# Side-chain swaps in a minibinder against TorD

The binder covers a mostly helical surface of the chaperone protein TorD, where alanines, leucines and aromatic rings lie among charged side chains, next to the target's N-terminal loop.

Target sequence: MNKPSIDQTPANQARARVYRLLSDLFAKEIDHQRLQSLQSAEAQAFFDLLAGEPRLAPEVNIIQEVLAELGDEASLLNLAADYCGLFLVGGKQSANPYAGLYLTPEGDEEQPQLFGPQHQEMLALLKQSKLGVQSDFPEPADHISVILAYVAQQATSLDDKAQQRFIAKYLDAWLAEFAKRVSDRDPGRFYQALARLTQIWVSLDCEALGA

Starting binder, 64 residues: PVILEDEDGDLFEFDDVDPETEEGRERVMRSFRYYRLLYKIQREFDEARAAGRSLKFDPDADDQ

A model of the two together, with the target as the first chain:
Amino acid sequence: MNKPSIDQTPANQARARVYRLLSDLFAKEIDHQRLQSLQSAEAQAFFDLLAGEPRLAPEVNIIQEVLAELGDEASLLNLAADYCGLFLVGGKQSANPYAGLYLTPEGDEEQPQLFGPQHQEMLALLKQSKLGVQSDFPEPADHISVILAYVAQQATSLDDKAQQRFIAKYLDAWLAEFAKRVSDRDPGRFYQALARLTQIWVSLDCEALGA
Amino acid sequence: PVILEDEDGDLFEFDDVDPETEEGRERVMRSFRYYRLLYKIQREFDEARAAGRSLKFDPDADDQ
Repeated sequence: MNKPSIDQTPANQARARVYRLLSDLFAKEIDHQRLQSLQSAEAQAFFDLLAGEPRLAPEVNIIQEVLAELGDEASLLNLAADYCGLFLVGGKQSANPYAGLYLTPEGDEEQPQLFGPQHQEMLALLKQSKLGVQSDFPEPADHISVILAYVAQQATSLDDKAQQRFIAKYLDAWLAEFAKRVSDRDPGRFYQALARLTQIWVSLDCEALGA
Repeated sequence: PVILEDEDGDLFEFDDVDPETEEGRERVMRSFRYYRLLYKIQREFDEARAAGRSLKFDPDADDQ
């Protein structure tokens, strides 16, 4: 697909910033300093821009409401507990954030596994990039935060078709099921809204890259 | 190809859509809004940097 004749660098820089922010929010729980930065006037202006898109607005509004309500140590600890229960504990009561656990293996009888084909493919891609991931590290490389960071890095260097193929395969193919699982298991409001926001954003981006 | 102009005079061309279908026209309009959103976001960041303001919520900021 030919993109508009105007300079696309500003659009790709904006895409990279959104993907990196989403990656950061899934990478670890929110501490006090991070909360203060997310509550800043600058962050609020950015969320207001995102909420200008009707398809994103419901989820962005929830995120803004939760951030505005967080003010003391107890509320921040509750949010950290939500993160841990959803993404760190594991098992059937978690929404484990690894692509390989949601994508169907070849053949009906195979089960999704950590450190599977998606992990191996991501590990290979990261070794070819500037992100720098240790090959012997025990963490799966197909974590949603890792994939989102990779997309952010590639936003300014790959053509639209290459980006679209990657995003479709490694994000769009499974984020709806991930967001549904987070929504079913989140005792709070923040992470389910973040998961749905990420799913909708990726869907819009994937659609636009293919137009 | 479908060519749309935004309020700033910027032109957007969409080659891989079928404007003869409702789905194609809707896809063009969604993509046009999305690109306009992206340019607004980047303009906000560029203006903050030009003014010397810190965007500490941004993971790419040096001064996080």

All structures and binding effects described here are computed predictions, and none has been measured. Swaps always refer to binder residues.

## Mutant 1

Problem: Suppose someone swaps in Tyr39Phe/Ser54Pro. Is that an upgrade for binding?

Solution: No, the prediction is a wash, so the starting design stays. On the binder's helix, Phe39 loses tyrosine's hydrogen bond to the backbone of target Asp7 but still lies against target Ile6, Pro10 and Ala11, suggesting that the hydroxyl is dispensable. Loop position 54 gives up only a faint contact.

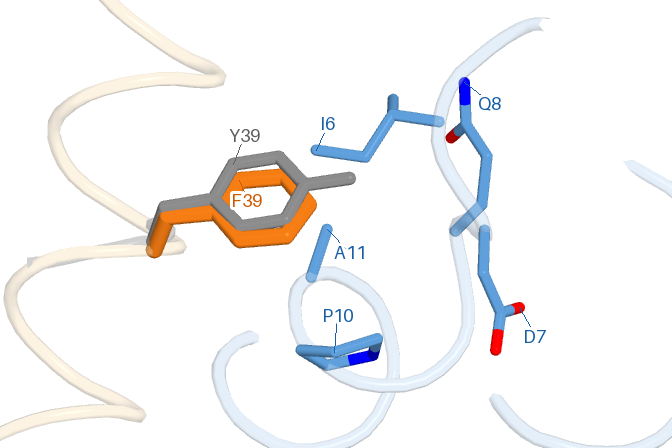
Tyr39Phe, with the old side chain gray, the new one orange, and target residues including Ile6, Asp7 and Pro10 blue. Dashes in these pictures mark polar contacts in a single prediction; a bond that most other predictions lack is treated as absent in the text.

## Mutant 2

Problem: Is the binder worse after Phe14Trp/Glu44Ile?

Solution: No, it is predicted to bind better, and both swaps carry forward. On a binder strand, Phe14 only grazes the target, whereas Trp14 meets target Pro4 and hydrogen-bonds to the backbone of target Asn2. On the helix, Ile44 adds target Ala45 to the existing Leu49 contact, a nonpolar patch that plausibly prefers hydrocarbon to charge. Either swap could supply the gain.

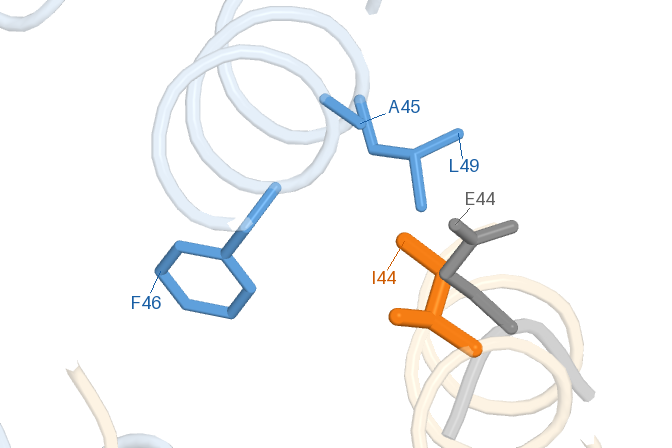
Glu44Ile beside target Ala45, Phe46 and Leu49.

## Mutant 3

Problem: Would Asp16Glu/Leu38Ala hurt the binder's grip?

Solution: Yes, predicted binding weakens greatly, and the pair is dropped. Loop residue Asp16 has no stable contact, while helical Leu38 nestles among target Ala11, Ala14, Arg15 and Trp201. Lost packing may matter in this particular design, but the mutant cannot be placed reliably, so the cause is uncertain.

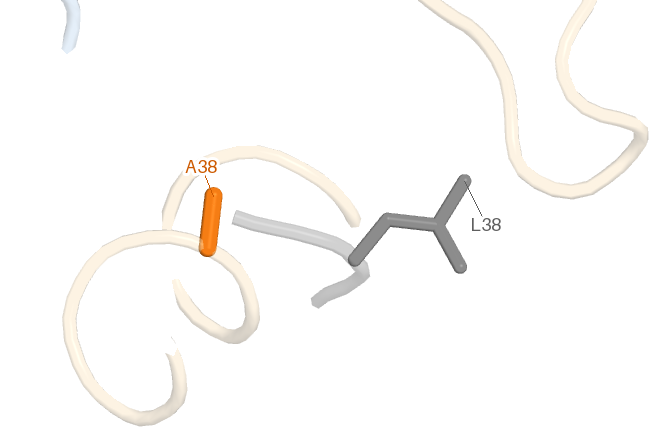
Leu38Ala, with the old binder overlaid on the new pose and no target residue near enough to draw.

## Mutant 4

Problem: Is Asp16Asn/Asp58Lys worse at binding than the best design so far?

Solution: Probably, according to the prediction, and it is not kept. Position 16 stays disengaged. In the binder's C-terminal loop, Lys58 touches target Asp24 but forfeits aspartate's salt bridge to target Arg17, which may be the more useful partner.

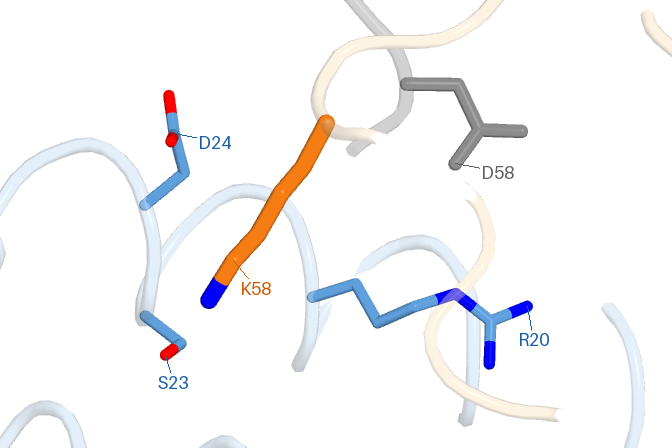
Asp58Lys near target Arg20, Ser23 and Asp24, with the old binder overlaid on the new pose.

## Mutant 5

Problem: Would swapping in Arg27Tyr/Leu37Ile be an upgrade?

Solution: No, it is a large predicted downgrade and is discarded. Before these helix swaps, Arg27 only skims the target and Leu37 rests on target Leu49 and Leu50. Isoleucine branches nearer the backbone and might fit less well, but without a trustworthy pose neither swap can be blamed.

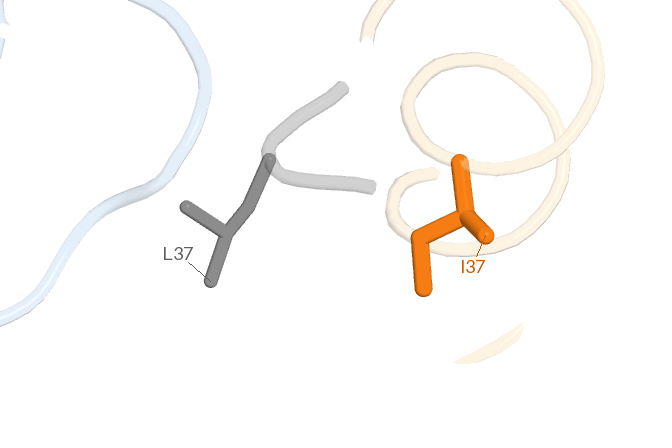
Leu37Ile, with the old binder overlaid on the new pose and no target residue within drawing range.

## Mutant 6

Problem: Does Ser54Pro/Asp60Leu leave a worse binder than the best design so far?

Solution: No, modelled binding improves, and both loop swaps are kept. Leu60 trades a salt bridge with target Arg20 for packing against target Ala16, Arg17 and Arg20. Arginine has a hydrocarbon stem, so even this charged patch can suit leucine. Pro54 merely brushes target Glu42, making Leu60 the likelier contributor, though it is not tested alone.

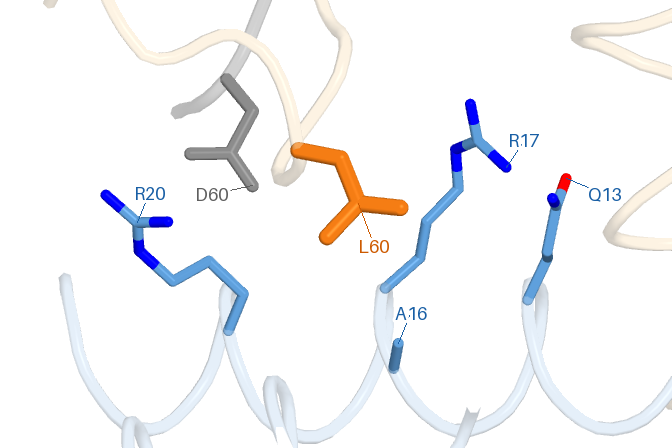
Asp60Leu beside target Ala16, Arg17 and Arg20.

## Mutant 7

Problem: Would Pro54Lys/Lys56Thr loosen the binder's hold?

Solution: No, binding is expected to hold steady, and the best design so far stands. Lys54 finds no lasting partner. Thr56 loses lysine's contact with target Ser40 but keeps the hydrogen bond to target Ser37, which comes from the binder's backbone and so needs no particular side chain.

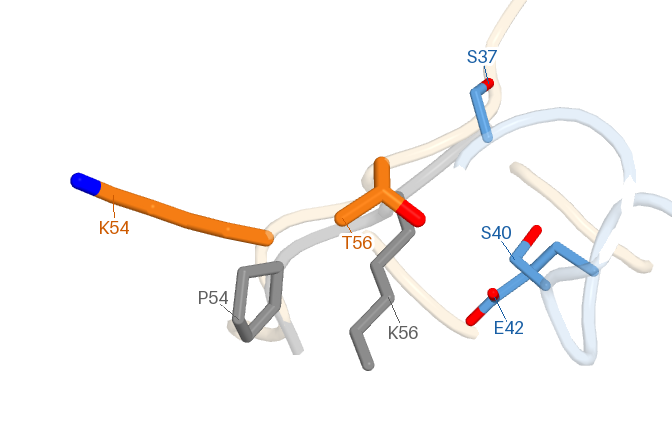
Pro54Lys/Lys56Thr near target Ser37, Ser40 and Glu42.

## Mutant 8

Problem: Is Arg33Asn/Tyr34Ile worse at binding than the best design so far?

Solution: No, they are predicted to be comparable, and neither helix swap is adopted. Position 33 grazes target Glu53 either way. Ile34 loses tyrosine's contact with target Trp201 and hydrogen bond to target Asp205, but keeps target Ala208 and gains Leu204, perhaps in compensation.

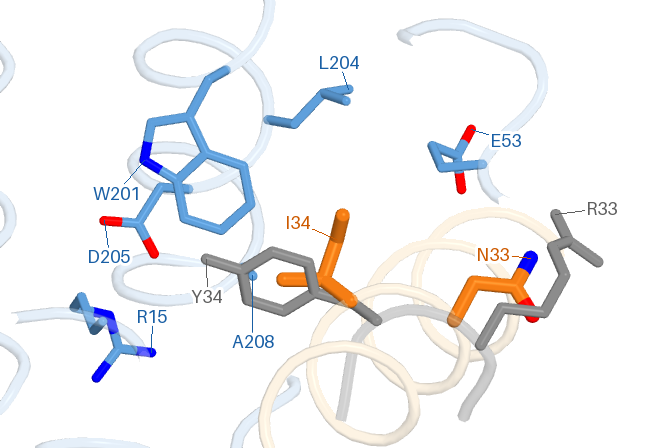
Arg33Asn/Tyr34Ile with target Glu53, Trp201, Leu204, Asp205 and Ala208.

## Mutant 9

Problem: Suppose Ser31Asp/Leu60Asp goes in. Is that an upgrade?

Solution: No, computed binding falls sharply, and the pair is rejected. On the helix, Asp31 loses serine's hydrogen bond to the backbone of target Asn2, as does binder Trp14. Asp60 forms salt bridges with target Arg17 and Arg20 but sheds much of leucine's packing. The new charge pairs apparently cannot offset the combined losses.

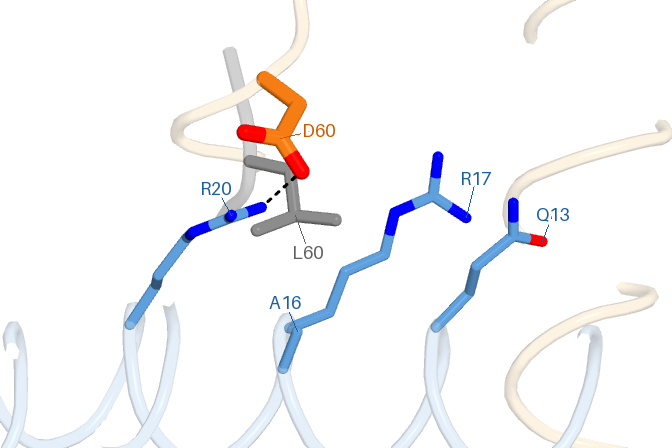
Leu60Asp beside target Ala16, Arg17 and Arg20.

## Mutant 10

Problem: Is the binder worse after Ser31Gln/Phe57Leu?

Solution: Yes, it is predicted to bind worse and is set aside. Gln31 preserves the bond to target Asn2, although binder Trp14 and Arg27 lose theirs. In the loop, Leu57 still reaches target Leu21, Ala43 and Phe46 but no longer Ser37, Leu38 or Glu42, so it may underfill the pocket that the ring occupies.

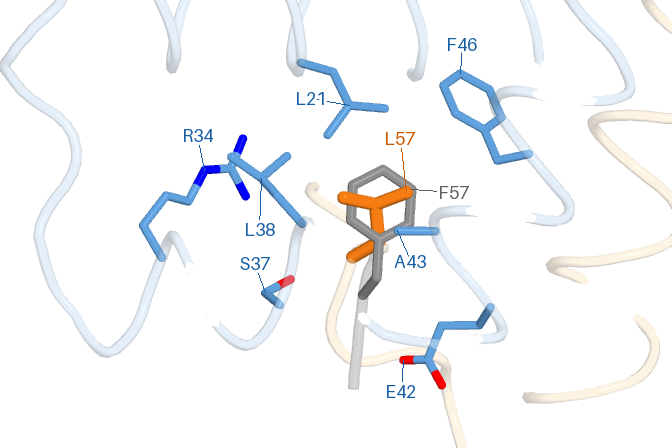
Phe57Leu among target Leu21, Leu38, Ala43 and Phe46.

## Mutant 11

Problem: Would Arg27Glu/Tyr39Phe hurt the binder's grip?

Solution: No, predicted binding improves, making this the best design so far. Arg27 already hydrogen-bonds to target Asn2, but Glu27 bonds to its backbone and also lies against it, joined by binder Trp14 and Val17. Phe39 keeps its packing without the bond to target Asp7. Since Tyr39Phe is part of a neutral pair in mutant 1, a closer fit around Glu27 is the likelier, though unproven, explanation.

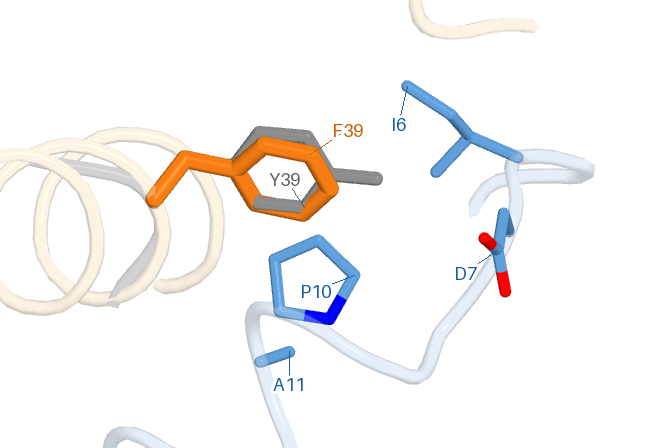
Tyr39Phe beside target Ile6, Asp7, Pro10 and Ala11.

## Mutant 12

Problem: Does Trp14Phe/Lys56Ser bind worse than the best design so far?

Solution: No, the two are comparable as modelled, so nothing changes. Phe14 lacks tryptophan's hydrogen bond but lies along target Asn2, Lys3 and Pro4, suggesting that either ring serves at this stage. Ser56 retains the backbone bond to target Ser37.

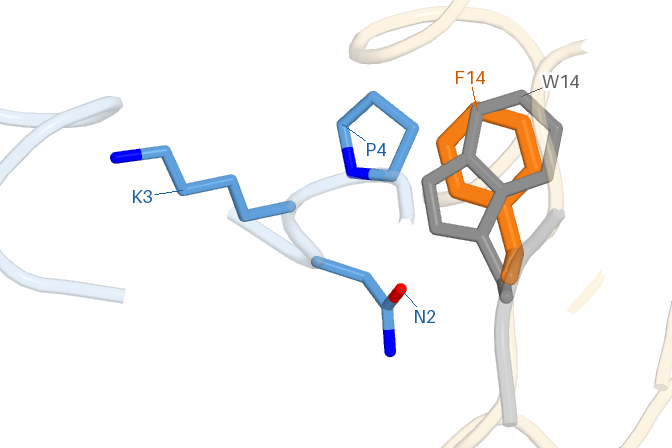
Trp14Phe beside target Asn2, Lys3 and Pro4.

## Mutant 13

Problem: Would swapping in Leu37Met/Phe39Ile upgrade binding?

Solution: No, it is a predicted wash and is not kept. Met37 reaches target Leu50 as well as Leu49, while Ile39 holds target Ile6 and Ala11 but loses Pro10. Both sites may accept varied nonpolar shapes, or a gain and a loss may cancel.

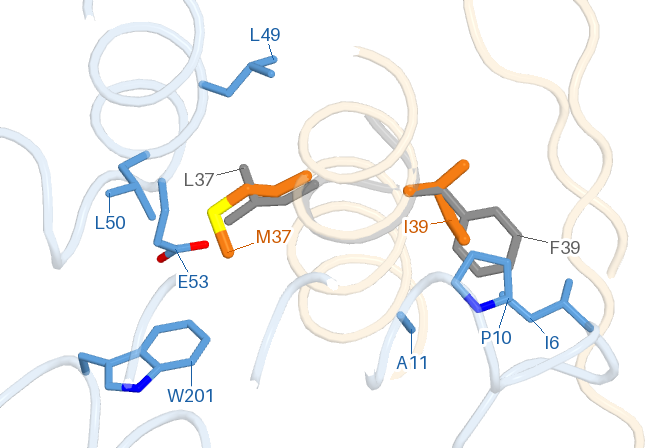
Leu37Met/Phe39Ile with target Ile6, Pro10, Ala11, Leu49 and Leu50.

## Mutant 14

Problem: Does Ser31Ile/Leu60Asp make this a worse binder?

Solution: Yes, far worse by prediction, and it is discarded. The binder shifts on the target. Ile31, whose side chain cannot hydrogen-bond, meets target Glu207 and Ala208 instead of Met1 and Asn2, and binder Glu13 loses its backbone pairing with target Ser5. Asp60 exchanges leucine's packing for a salt bridge to target Arg20. Mutant 9 shares both Leu60Asp and the steep drop, but it too alters position 31.

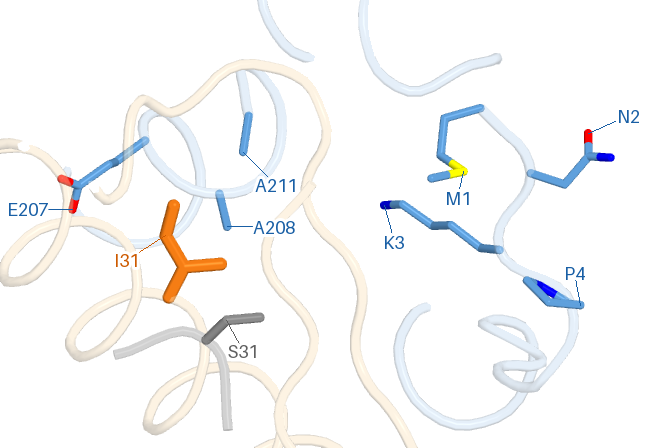
Ser31Ile with target Met1, Asn2, Glu207 and Ala208.

## Mutant 15

Problem: Would Ser31Ala/Ile44Glu weaken the binder's hold?

Solution: Yes, weaker binding is expected, so neither swap stays. Ala31 touches target Asn2 without serine's hydrogen bond. Glu44 hardly reaches target Leu49, whereas isoleucine covers target Ala45, Phe46 and Leu49. This fits a nonpolar preference at position 44, though both losses may count.

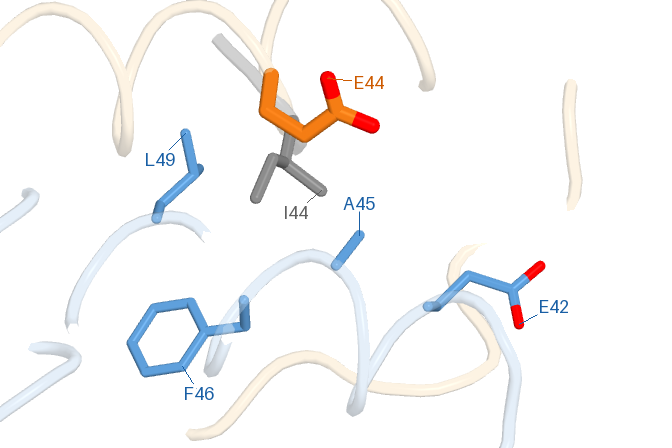
Ile44Glu beside target Ala45, Phe46 and Leu49.

## Mutant 16

Problem: Is Ser31Asp/Phe57Tyr worse at binding than the best design so far?

Solution: No, computed binding is comparable, and the design stays as it is. Tyr57 keeps an aromatic ring against target Ser37, Leu38, Ala43 and Phe46. Asp31 touches target Met1 but loses the bond to Asn2. That bond thus seems dispensable here, which points toward Leu60Asp as the main liability in mutant 9.

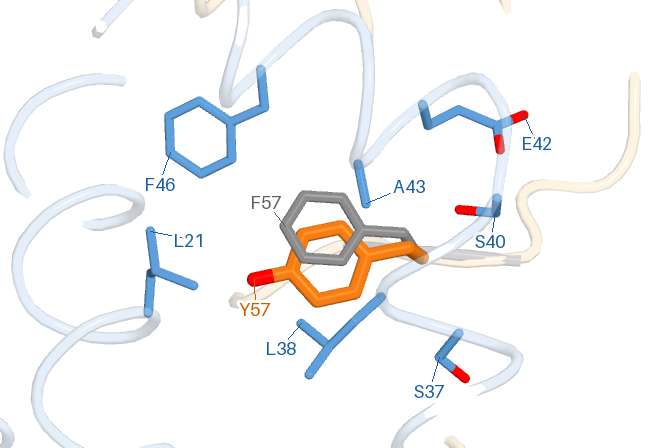
Phe57Tyr among target Ser37, Leu38, Ala43 and Phe46.

## Mutant 17

Problem: Suppose someone swaps in Leu38Ala/Lys56Asp. Is that an upgrade?

Solution: No, the predicted result is about even, and the pair is not adopted. Ala38 keeps target Ala11 but loses Ala14 and Arg15. Asp56 maintains the backbone bond to target Ser37 despite the like charge of target Glu42 nearby. Leu38 therefore appears replaceable in this design, and the contacts do not explain the contrast with mutant 3.

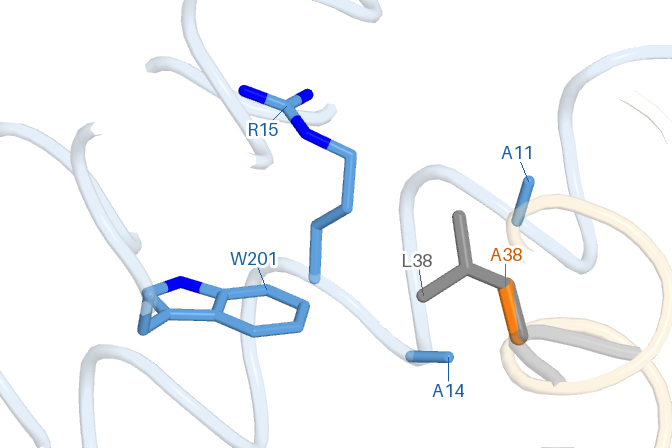
Leu38Ala with target Ala11, Ala14, Arg15 and Trp201.

## Mutant 18

Problem: Is the binder worse after Trp14Ile/Asp63Lys?

Solution: Yes, it is modelled to bind worse, and the swaps are dropped. Ile14 retains target Pro4 but loses Asn2, while binder Phe12 comes away from target Pro4 and Ile6. In the loop, Lys63 removes a likely repulsion from target Asp24 without gaining a stable contact. The missing ring at position 14 is the more plausible cost.

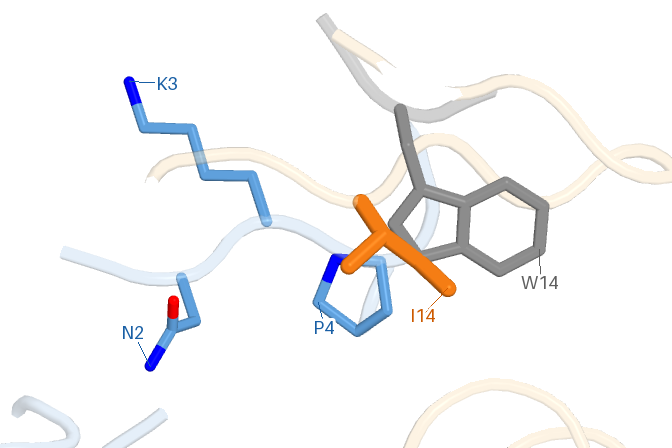
Trp14Ile beside target Asn2, Lys3 and Pro4.

## What TorD wants from a binder

The overall best is mutant 11, which carries Phe14Trp/Arg27Glu/Tyr39Phe/Glu44Ile/Ser54Pro/Asp60Leu. It is predicted to bind far better than the start, with a confidently modelled interface.

Final sequence: PVILEDEDGDLFEWDDVDPETEEGREEVMRSFRYYRLLFKIQRIFDEARAAGRPLKFDPLADDQ

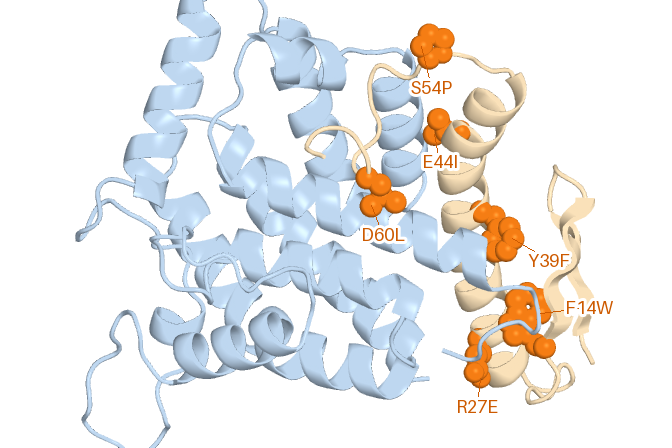
The final complex, with the target pale blue, the binder pale orange, and side chains that differ from the start as orange spheres.

Because the swaps come in pairs, preferences at single positions are inferences. The predictions favor nonpolar side chains at binder positions 44 and 60: isoleucine over target Ala45, Phe46 and Leu49, and leucine against target Ala16 and Arg17. They also favor aromatic rings at position 57, in the pocket by target Leu38 and Phe46, and at position 14, along the target's N-terminal loop. Binder Glu27 and Ser31 suit that loop too, and Asp58 is probably worth keeping opposite target Arg17. Binder Ile41, Gln42 and Phe45 also line the interface but are untested.

The predictions leave more freedom at binder positions 33, 34, 54 and 56, and accept several bulky, uncharged side chains at 39. Changes at 31, 37 and 38 are riskier, tolerated in some mutants but accompanying large losses in others. Above all, the predictions argue against acidic residues at 44 or 60, even when Asp60 offers a salt bridge, and against replacing the rings at 14 or 57 with smaller aliphatic side chains.